Researcher: A tyrosine sits on a target helix, with a leucine and several polar side chains nearby. What suits such a site? The target is a Fur family transcriptional regulator from Lactobacillaceae.

Target sequence: MNNHEIDLVINKLKSAGNKVTEPRKMIIEYMINHQTHPTVDMIHSDLNNLPLSTIYNTLELLVDMNIVIEIDSTNDEKTHYDYFGKPHYHVVCTNCGKITDADNFDFSKLPTAANEATDYHITGMGVEVYGLCPDCQKITNKKE

Starting 64-residue minibinder: PSLIFPEELSPRDKKFLRFALRLAKSEEQAKQMALDYAKENGAEEYYPLYVEAIEKNWEIVKNQ

In silico complex, binder last:
Amino acid sequence: MNNHEIDLVINKLKSAGNKVTEPRKMIIEYMINHQTHPTVDMIHSDLNNLPLSTIYNTLELLVDMNIVIEIDSTNDEKTHYDYFGKPHYHVVCTNCGKITDADNFDFSKLPTAANEATDYHITGMGVEVYGLCPDCQKITNKKE
Amino acid sequence: PSLIFPEELSPRDKKFLRFALRLAKSEEQAKQMALDYAKENGAEEYYPLYVEAIEKNWEIVKNQ
Repeated sequence: MNNHEIDLVINKLKSAGNKVTEPRKMIIEYMINHQTHPTVDMIHSDLNNLPLSTIYNTLELLVDMNIVIEIDSTNDEKTHYDYFGKPHYHVVCTNCGKITDADNFDFSKLPTAANEATDYHITGMGVEVYGLCPDCQKITNKKE
Repeated sequence: PSLIFPEELSPRDKKFLRFALRLAKSEEQAKQMALDYAKENGAEEYYPLYVEAIEKNWEIVKNQ
């Protein structure tokens, strides 16, 4: 059950100015719930009421937004797509409540480290970090 | 493989056409995929160029 994660992806798309149609929602849910590195035709086999190009366009949109990565396969010459739940730090100001995404941190080693520590294939994580935003730091540093 | 695309096509369109040429099991299916792609992107005026690209490259891709 990944409803929260699905909602986060939907909100990312909407914030970037994209419509989230029912077909797009179905594809997003599929990618989050199926960690099989699927190709477009594998997705179409499970979602056969959607045109192949609709699936392709949605996946490429998700790739453009860094939600999904393209994986070249050496064996089948097809593009495989992996839902890459890039770790997102939500930085919350404890004084004013401002929430900022800290996507510029390098999280690239975390999935590998987690895979070495568990039997799971790690595809995502989330972190909340609390502190003072720059504006609130200025108020604190401005003590008389 | 060296695929031959009309110069008017954007890099995004060329990427899609490579995908369609590789996935489709028939030239007709590749053309249908291109039609659906064009409709979704508001690019129906470019559909004849997509068809031209598919027709020129179909035998090249399927002989690889």

Modeller: The structures and binding changes here are all computed, and none is measured. That tyrosine is the target's Tyr56, and the binder approaches the site with its first two helices. Each round is compared with the parent sequence, the best design so far. Mutations are always in the binder, and the residues they contact belong to the target.

Researcher: We start with p.Arg12Tyr and p.Met33Asn. Arg12, in helix 1, has no steady contact. Met33, in helix 2, packs against target Leu52 and makes a backbone hydrogen bond with Ser53. Do these cost us any binding?

Modeller: No, predicted binding improves, and both carry forward. Tyr12 lies against target Tyr56 and Glu60, hydrogen-bonds to Asn57 and makes a backbone hydrogen bond with Tyr56. Asn33 keeps only the Leu52 contact. A ring with a polar tip plausibly suits this mixed surface, though neither mutation is isolated.

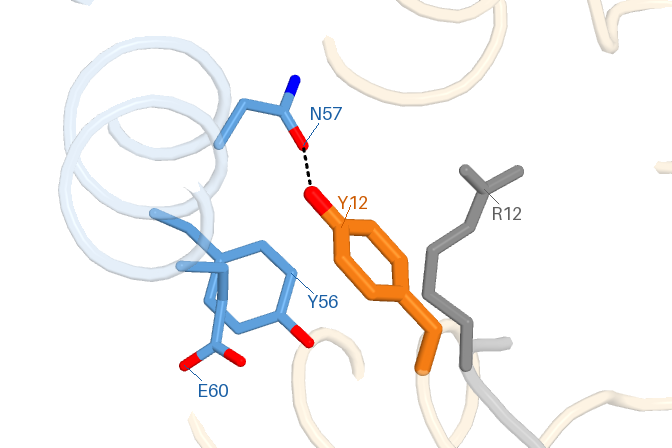
Close-up of p.Arg12Tyr with target Tyr56, Asn57 and Glu60, showing the old side chain in gray, the new in orange and target residues in blue. Throughout, dashed lines are the polar contacts of just the one model drawn; the description keeps to bonds found in a majority of the models.

Researcher: Binder Phe16, in helix 1, now rests on target Leu52, Ser53 and Tyr56. Would p.Phe16Met make the binder better?

Modeller: Probably not; it looks far worse, with no reliable placement on the target. Methionine is hydrophobic too, but its flexible chain may be a poor substitute for a broad, rigid ring.

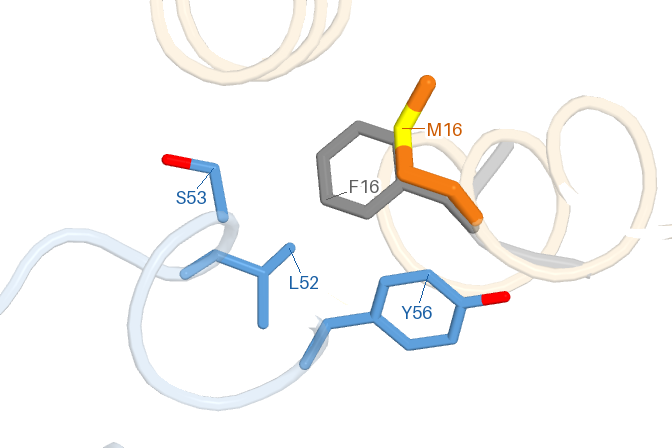
The p.Phe16Met variant laid onto the parent pose, with target Leu52, Ser53 and Tyr56.

Researcher: Binder Leu23, in helix 1, touches target Asp41 and Leu52, while Leu35, in helix 2, has no steady partner. True or false: p.Leu23Tyr with p.Leu35Ala would favor binding.

Modeller: False; the pair is predicted to disfavor it strongly, and no convincing complex emerges. Tyrosine may be too bulky there, or alanine may weaken the binder's own packing.

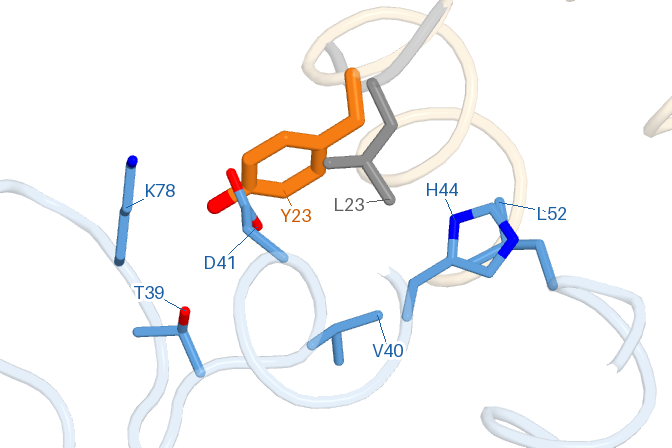
The p.Leu23Tyr substitution laid onto the parent pose, with target Thr39, Val40, Asp41, His44, Leu52 and Lys78.

Researcher: Back to Phe16 and its partners, target Leu52, Ser53 and Tyr56. Does p.Phe16Ile strengthen or weaken the complex?

Modeller: It weakens the modelled complex greatly, leaving the pose uncertain. Isoleucine is shorter and branches near the backbone, so it probably cannot cover the same patch. As with methionine, hydrophobicity alone seems insufficient.

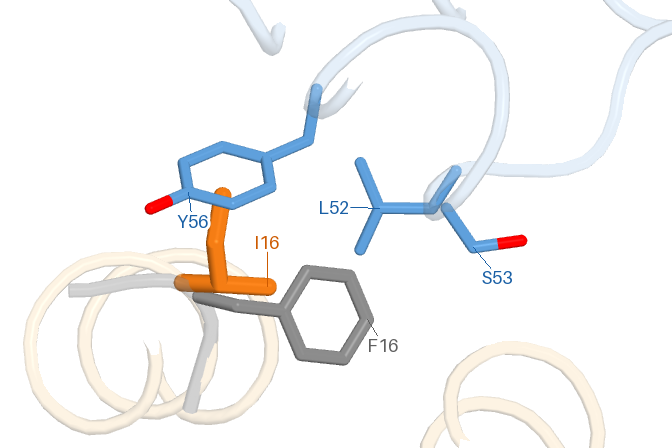
The p.Phe16Ile variant laid onto the parent pose, with target Leu52, Ser53 and Tyr56.

Researcher: Binder Asn33 touches only target Leu52. Does p.Asn33Asp cost us anything?

Modeller: No, it gains predicted binding and joins the parent sequence. Asp33 has nearly the same shape and touches the same leucine, so the contacts don't explain why the added negative charge helps.

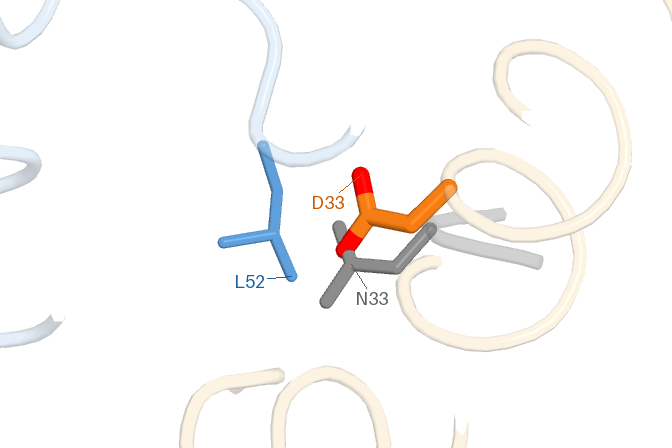
Close-up of p.Asn33Asp with target Leu52.

Researcher: Would p.Phe16Ile with p.Asp33Glu make a better binder? Phe16 covers target Leu52, Ser53 and Tyr56, and Asp33 meets Leu52.

Modeller: Probably not; it looks much worse and has no dependable pose. Isoleucine at 16 does that by itself, so we learn little about the longer acid at 33.

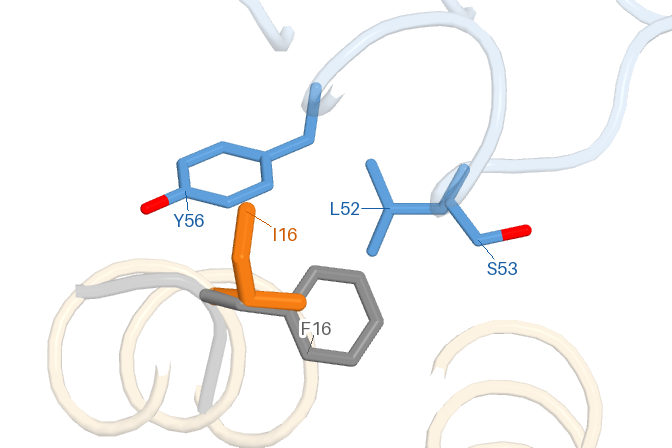
The p.Phe16Ile substitution laid onto the parent pose, beside target Leu52, Ser53 and Tyr56.

Researcher: Binder Glu40, in helix 2, packs and hydrogen-bonds with target Ser53 and Thr54, including the Thr54 backbone. Phe16 is as before. True or false: p.Phe16Ile with p.Glu40Gln would favor binding.

Modeller: False; predicted binding falls sharply, and the binder's position is unresolved. Losing the ring could again account for it, masking any effect of glutamine.

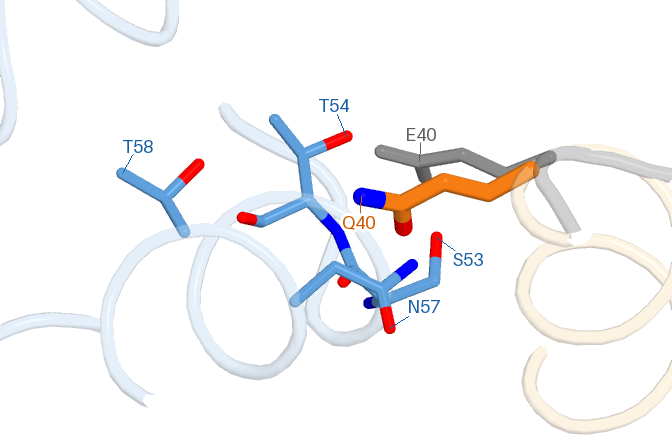
The p.Glu40Gln substitution laid onto the parent pose, with target Ser53, Thr54, Asn57 and Thr58.

Researcher: Tyr12 engages target Tyr56, Asn57 and Glu60. The binder's own Lys56, in helix 3, has no steady contact. Does p.Tyr12Arg with p.Lys56Arg strengthen or weaken the complex?

Modeller: It weakens it in the prediction. Arg12 keeps the Tyr56 contacts and forms salt bridges with target Glu60 and Asp64, but loses the Asn57 hydrogen bond. Binder Arg56 still has no partner. Exposed salt bridges compete with water and may be worth less than the ring's fit, though two residues change here.

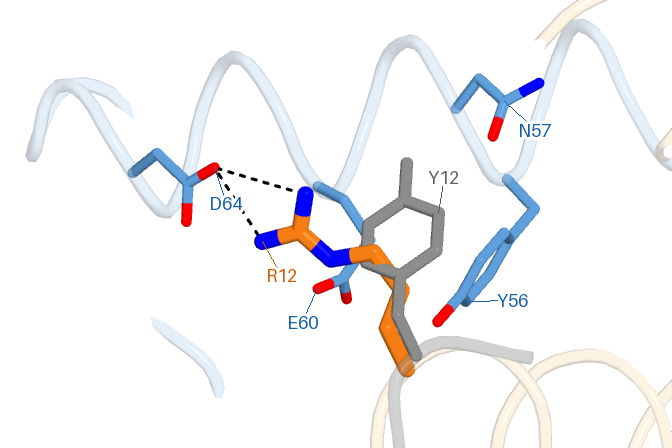
Close-up of p.Tyr12Arg with target Tyr56, Asn57, Glu60 and Asp64.

Researcher: Binder Phe19, in helix 1, sits against target Val40 and Tyr56. Leu23 meets Asp41 and Leu52, and Glu40 bonds to Ser53 and Thr54. Do p.Phe19Pro, p.Leu23Ser and p.Glu40Gln cost us binding?

Modeller: Yes, a great deal of predicted binding is lost, along with any credible pose. Proline can disrupt a helix, and serine gives up hydrophobic surface; either could be responsible.

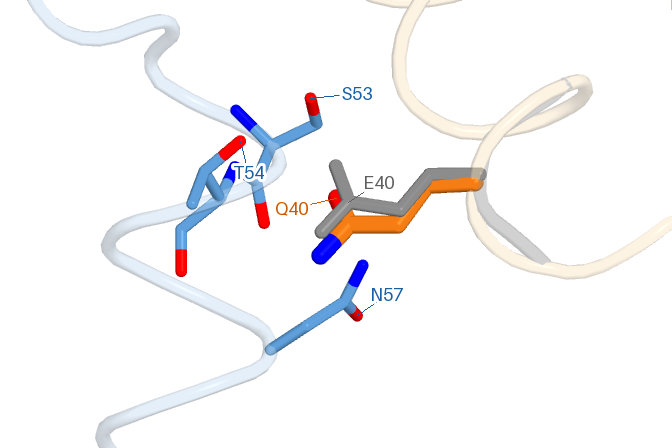
The p.Glu40Gln substitution laid onto the parent pose, with target Ser53, Thr54 and Asn57.

Researcher: Phe19 and Leu23 have those same partners, and binder Tyr37, in helix 2, leans on target Ser53 and Tyr56. Would p.Phe19Ile, p.Leu23Ile and p.Tyr37Phe improve the binder?

Modeller: Probably, yes. It looks better, and all three enter the parent sequence. Ile19 reaches target Leu52 as well as Val40 and Tyr56, while Ile23 and Phe37 keep their predecessors' partners. Binder Lys15 also gains contact with target Thr79, and Arg22 with Lys78. The smaller residue at 19 may let the helix settle more snugly, but the credit belongs to the set.

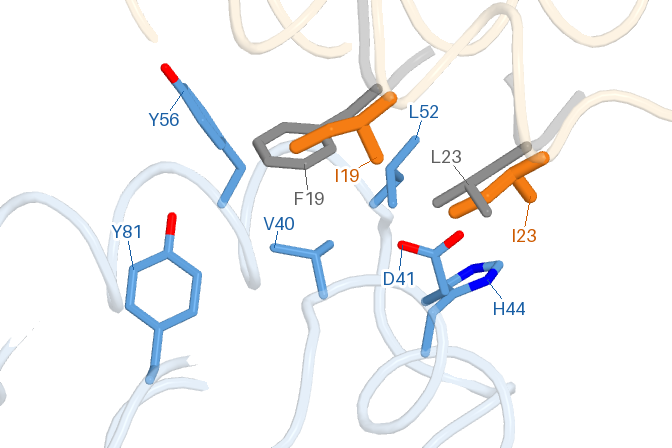
Close-up of p.Phe19Ile and p.Leu23Ile with target Val40, Asp41, His44, Leu52, Tyr56 and Tyr81.

Researcher: Ile23 touches target Asp41 and Leu52. True or false: reverting it with p.Ile23Leu would favor binding.

Modeller: False; predicted binding is about the same, so Ile23 stays. Leucine touches both residues too, suggesting that either medium-sized aliphatic side chain serves.

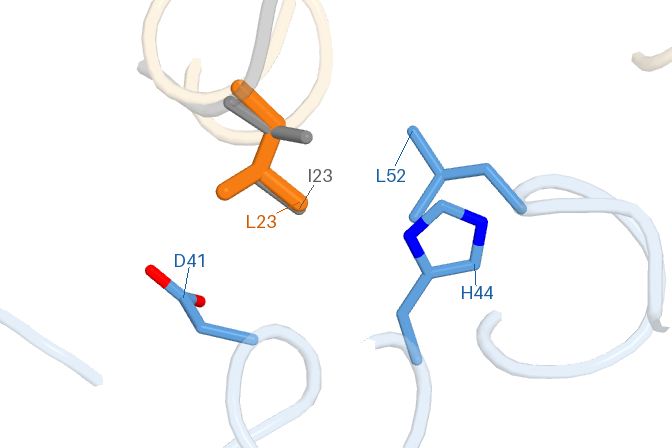
Close-up of p.Ile23Leu with target Asp41, His44 and Leu52.

Researcher: Binder Lys15, in helix 1, forms salt bridges with target Glu60 and Glu70 and touches Tyr56 and Thr79. Tyr12 and Phe37 also border target Tyr56. Do p.Tyr12Glu, p.Lys15Arg and p.Phe37Leu strengthen or weaken the complex?

Modeller: They weaken it severely in the prediction, which settles on no clear pose. Glu12 would bring a negative charge near target Glu60, so repulsion is plausible, but all three changes disturb neighbors of Tyr56.

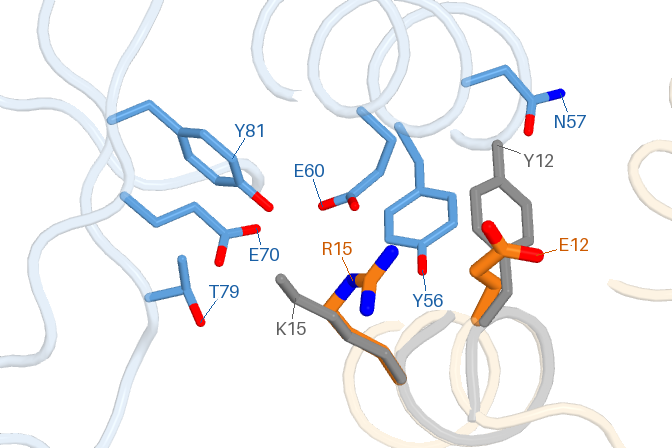
The p.Lys15Arg and p.Tyr12Glu substitutions laid onto the parent pose, with target Tyr56, Asn57, Glu60, Glu70, Thr79 and Tyr81.

Researcher: Binder Arg22, in helix 1, makes a salt bridge with target Asp41 and lies against the like-charged Lys78. In helix 2, Phe37 touches target Ser53 and Tyr56, and binder Asn41 hydrogen-bonds to Asn57. Do p.Arg22Lys, p.Phe37Glu and p.Asn41Asp cost us anything?

Modeller: Yes, the predicted loss is large, and the binder cannot be placed with confidence. Replacing a packed ring with a charge may be costly, as may crowding acids around binder Glu40. These effects aren't separable.

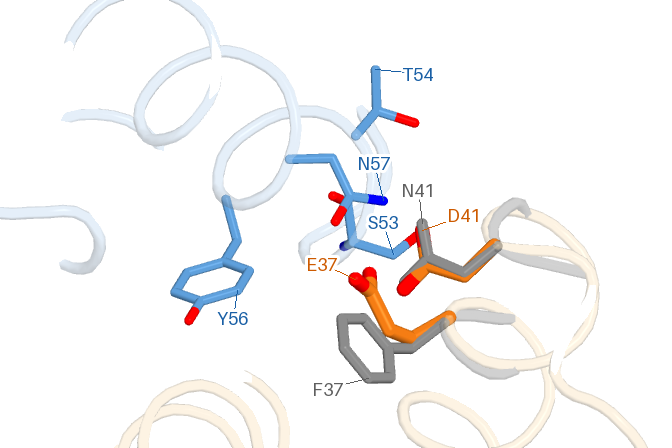
The p.Phe37Glu and p.Asn41Asp substitutions laid onto the parent pose, with target Ser53, Thr54, Tyr56 and Asn57.

Researcher: Ile19 sits among target Val40, Leu52 and Tyr56, and binder Asn41 bonds to Asn57. Would p.Ile19Asn with p.Asn41Lys be better?

Modeller: Probably not; it looks far worse, without a trustworthy pose. An amide in that greasy patch would likely lack hydrogen-bond partners, and lysine may also forfeit the Asn57 bond.

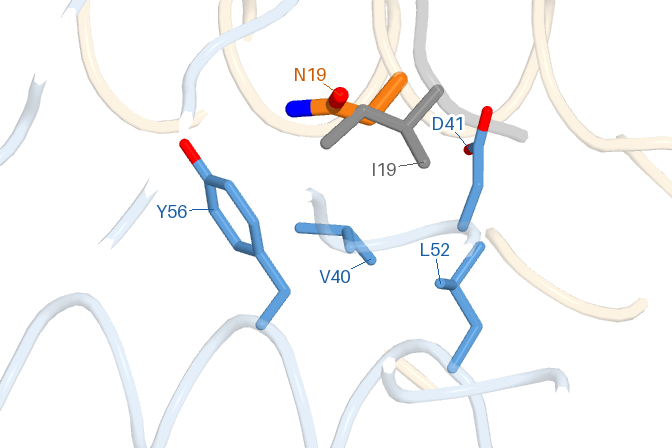
Close-up of p.Ile19Asn with target Val40, Asp41, Leu52 and Tyr56.

Researcher: Tyr12 and Phe16 both lie against target Tyr56, and Arg22 pairs with target Asp41. True or false: p.Tyr12Leu, p.Phe16Trp and p.Arg22His would favor binding.

Modeller: False; they are expected to disfavor it heavily, and no firm pose appears. Tryptophan may overfill the space, leucine has no hydroxyl to bond with, and histidine is usually uncharged. Any of these could contribute.

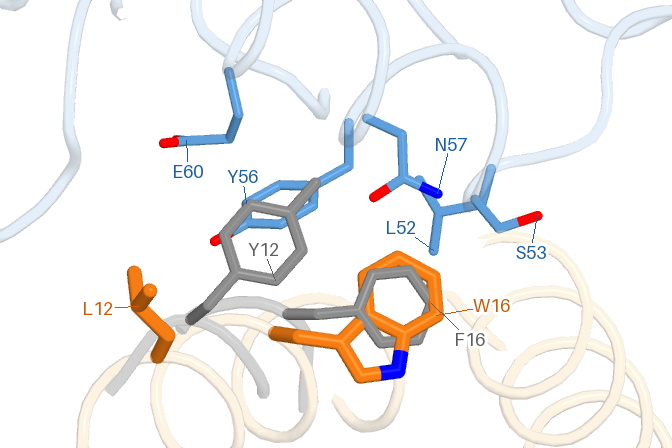
Close-up of p.Phe16Trp and p.Tyr12Leu with target Leu52, Ser53, Tyr56, Asn57 and Glu60.

Researcher: Binder Asp36, in helix 2, only grazes target Ser53. Glu40 now hydrogen-bonds to Ser53, Thr54 and Asn57, and Tyr12 spans Tyr56, Asn57 and Glu60. Do p.Tyr12Val, p.Asp36Pro and p.Glu40Pro strengthen or weaken the complex?

Modeller: They weaken the computed complex greatly. Val12 only brushes target Tyr56, Pro36 grazes Ser53, and Pro40 has no steady contact. Binder Asn41 also loses its bond to Asn57. Much of the hydrogen bonding is gone, and two prolines probably strain helix 2.

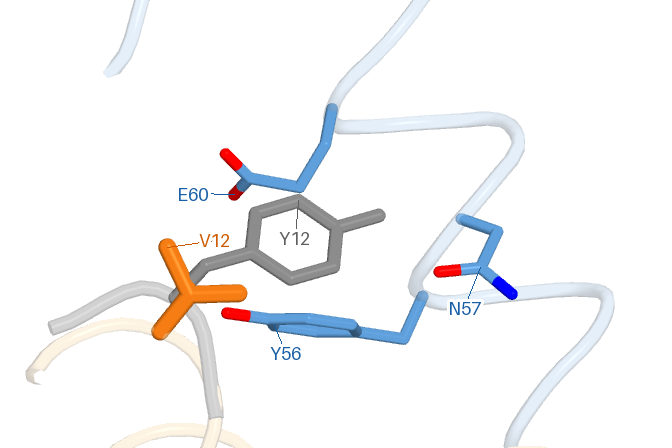
Close-up of p.Tyr12Val with target Tyr56, Asn57 and Glu60.

Researcher: Does p.Glu40Gln alone cost anything, given Glu40's bonds to target Ser53, Thr54 and Asn57?

Modeller: No real cost; predicted binding holds, and the parent sequence keeps Glu40. Glutamine bonds to all three, though it loses the packing and backbone bond at Thr54. Reach and hydrogen bonding appear to matter more than charge.

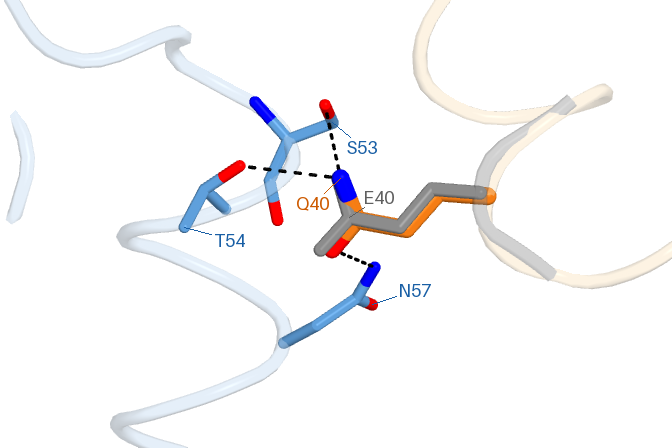
Close-up of p.Glu40Gln with target Ser53, Thr54 and Asn57.

Researcher: Phe16 covers target Leu52, Ser53 and Tyr56, Asp33 touches Leu52, and Asp36 grazes Ser53. Would p.Phe16Leu, p.Asp33Gly and p.Asp36Asn improve things?

Modeller: Probably not; the variant looks much worse, and its pose is in doubt. That fits the other replacements of Phe16, although glycine could also loosen helix 2.

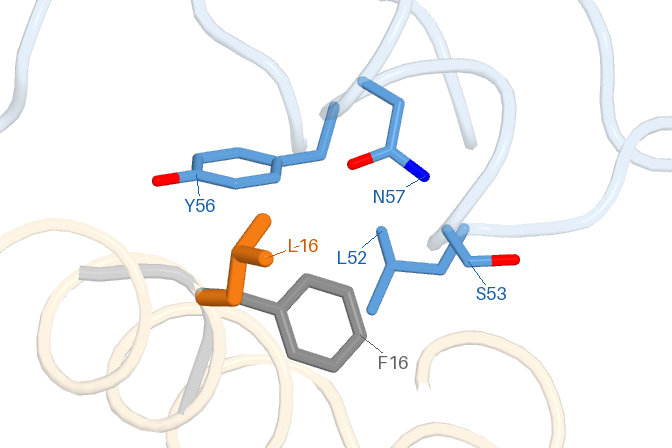
The p.Phe16Leu substitution laid onto the parent pose, with target Leu52, Ser53, Tyr56 and Asn57.

Researcher: Phe37 rests against target Ser53 and Tyr56. True or false: p.Phe37Leu alone would favor binding.

Modeller: False; predicted binding is essentially unaffected, so Phe37 stays. Leucine keeps the Ser53 contact and loses Tyr56, which suggests this ring is dispensable.

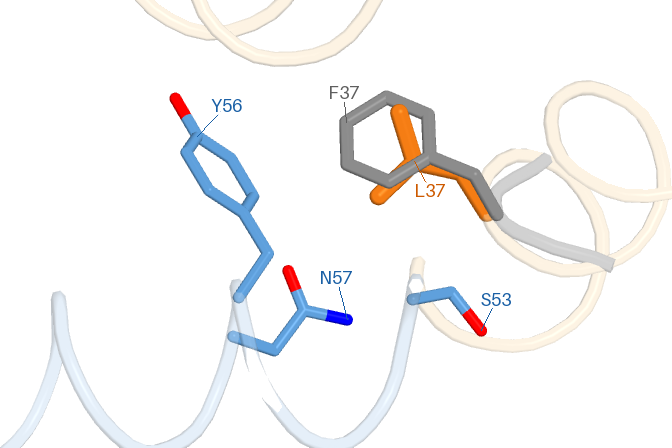
Close-up of p.Phe37Leu with target Ser53, Tyr56 and Asn57.

Researcher: Which design comes out best overall?

Modeller: The one carrying p.Arg12Tyr, p.Phe19Ile, p.Leu23Ile, p.Met33Asp and p.Tyr37Phe. Its predicted binding is far better than the starting design's, with a confidently modelled interface.

Final sequence: PSLIFPEELSPYDKKFLRIALRIAKSEEQAKQDALDFAKENGAEEYYPLYVEAIEKNWEIVKNQ

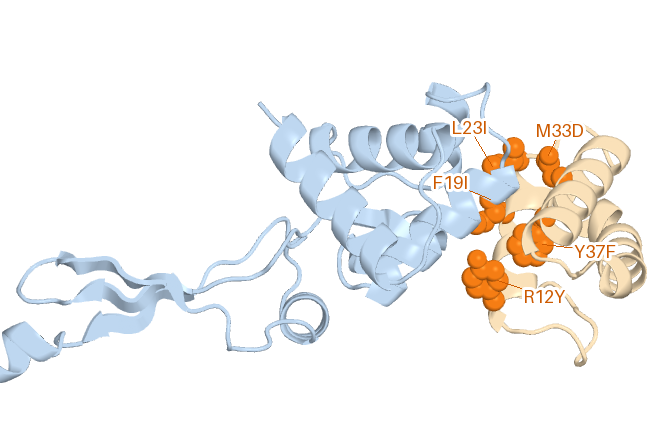
The whole final complex, with the target pale blue, the binder pale orange and side chains that differ from the start as orange spheres.

Researcher: So what does this target want from a binder?

Modeller: The predictions favor hydrophobic cover over target Val40, Leu52 and Tyr56, bordered by polar contacts. The clearest preference is for binder Phe16, since even methionine or isoleucine alone is predicted to lose much binding. Beside it they favor Ile19, isoleucine or leucine at 23, and phenylalanine or leucine at 37.

At the border they favor Tyr12 against target Tyr56, Asn57 and Glu60, aspartate over asparagine at 33, and glutamate or glutamine at 40 to reach target Ser53, Thr54 and Asn57. The best design also pairs Lys15 with target Glu60 and Glu70, Arg22 with target Asp41, and Asn41 with target Asn57, though none is varied alone.

Above all, the predictions argue against replacing Phe16. With less certainty, because these changes come in combinations, they disfavor prolines in the contact helices, polar residues at 19 and 23, tyrosine at 23, an acid at 37, and giving up the ring at 12.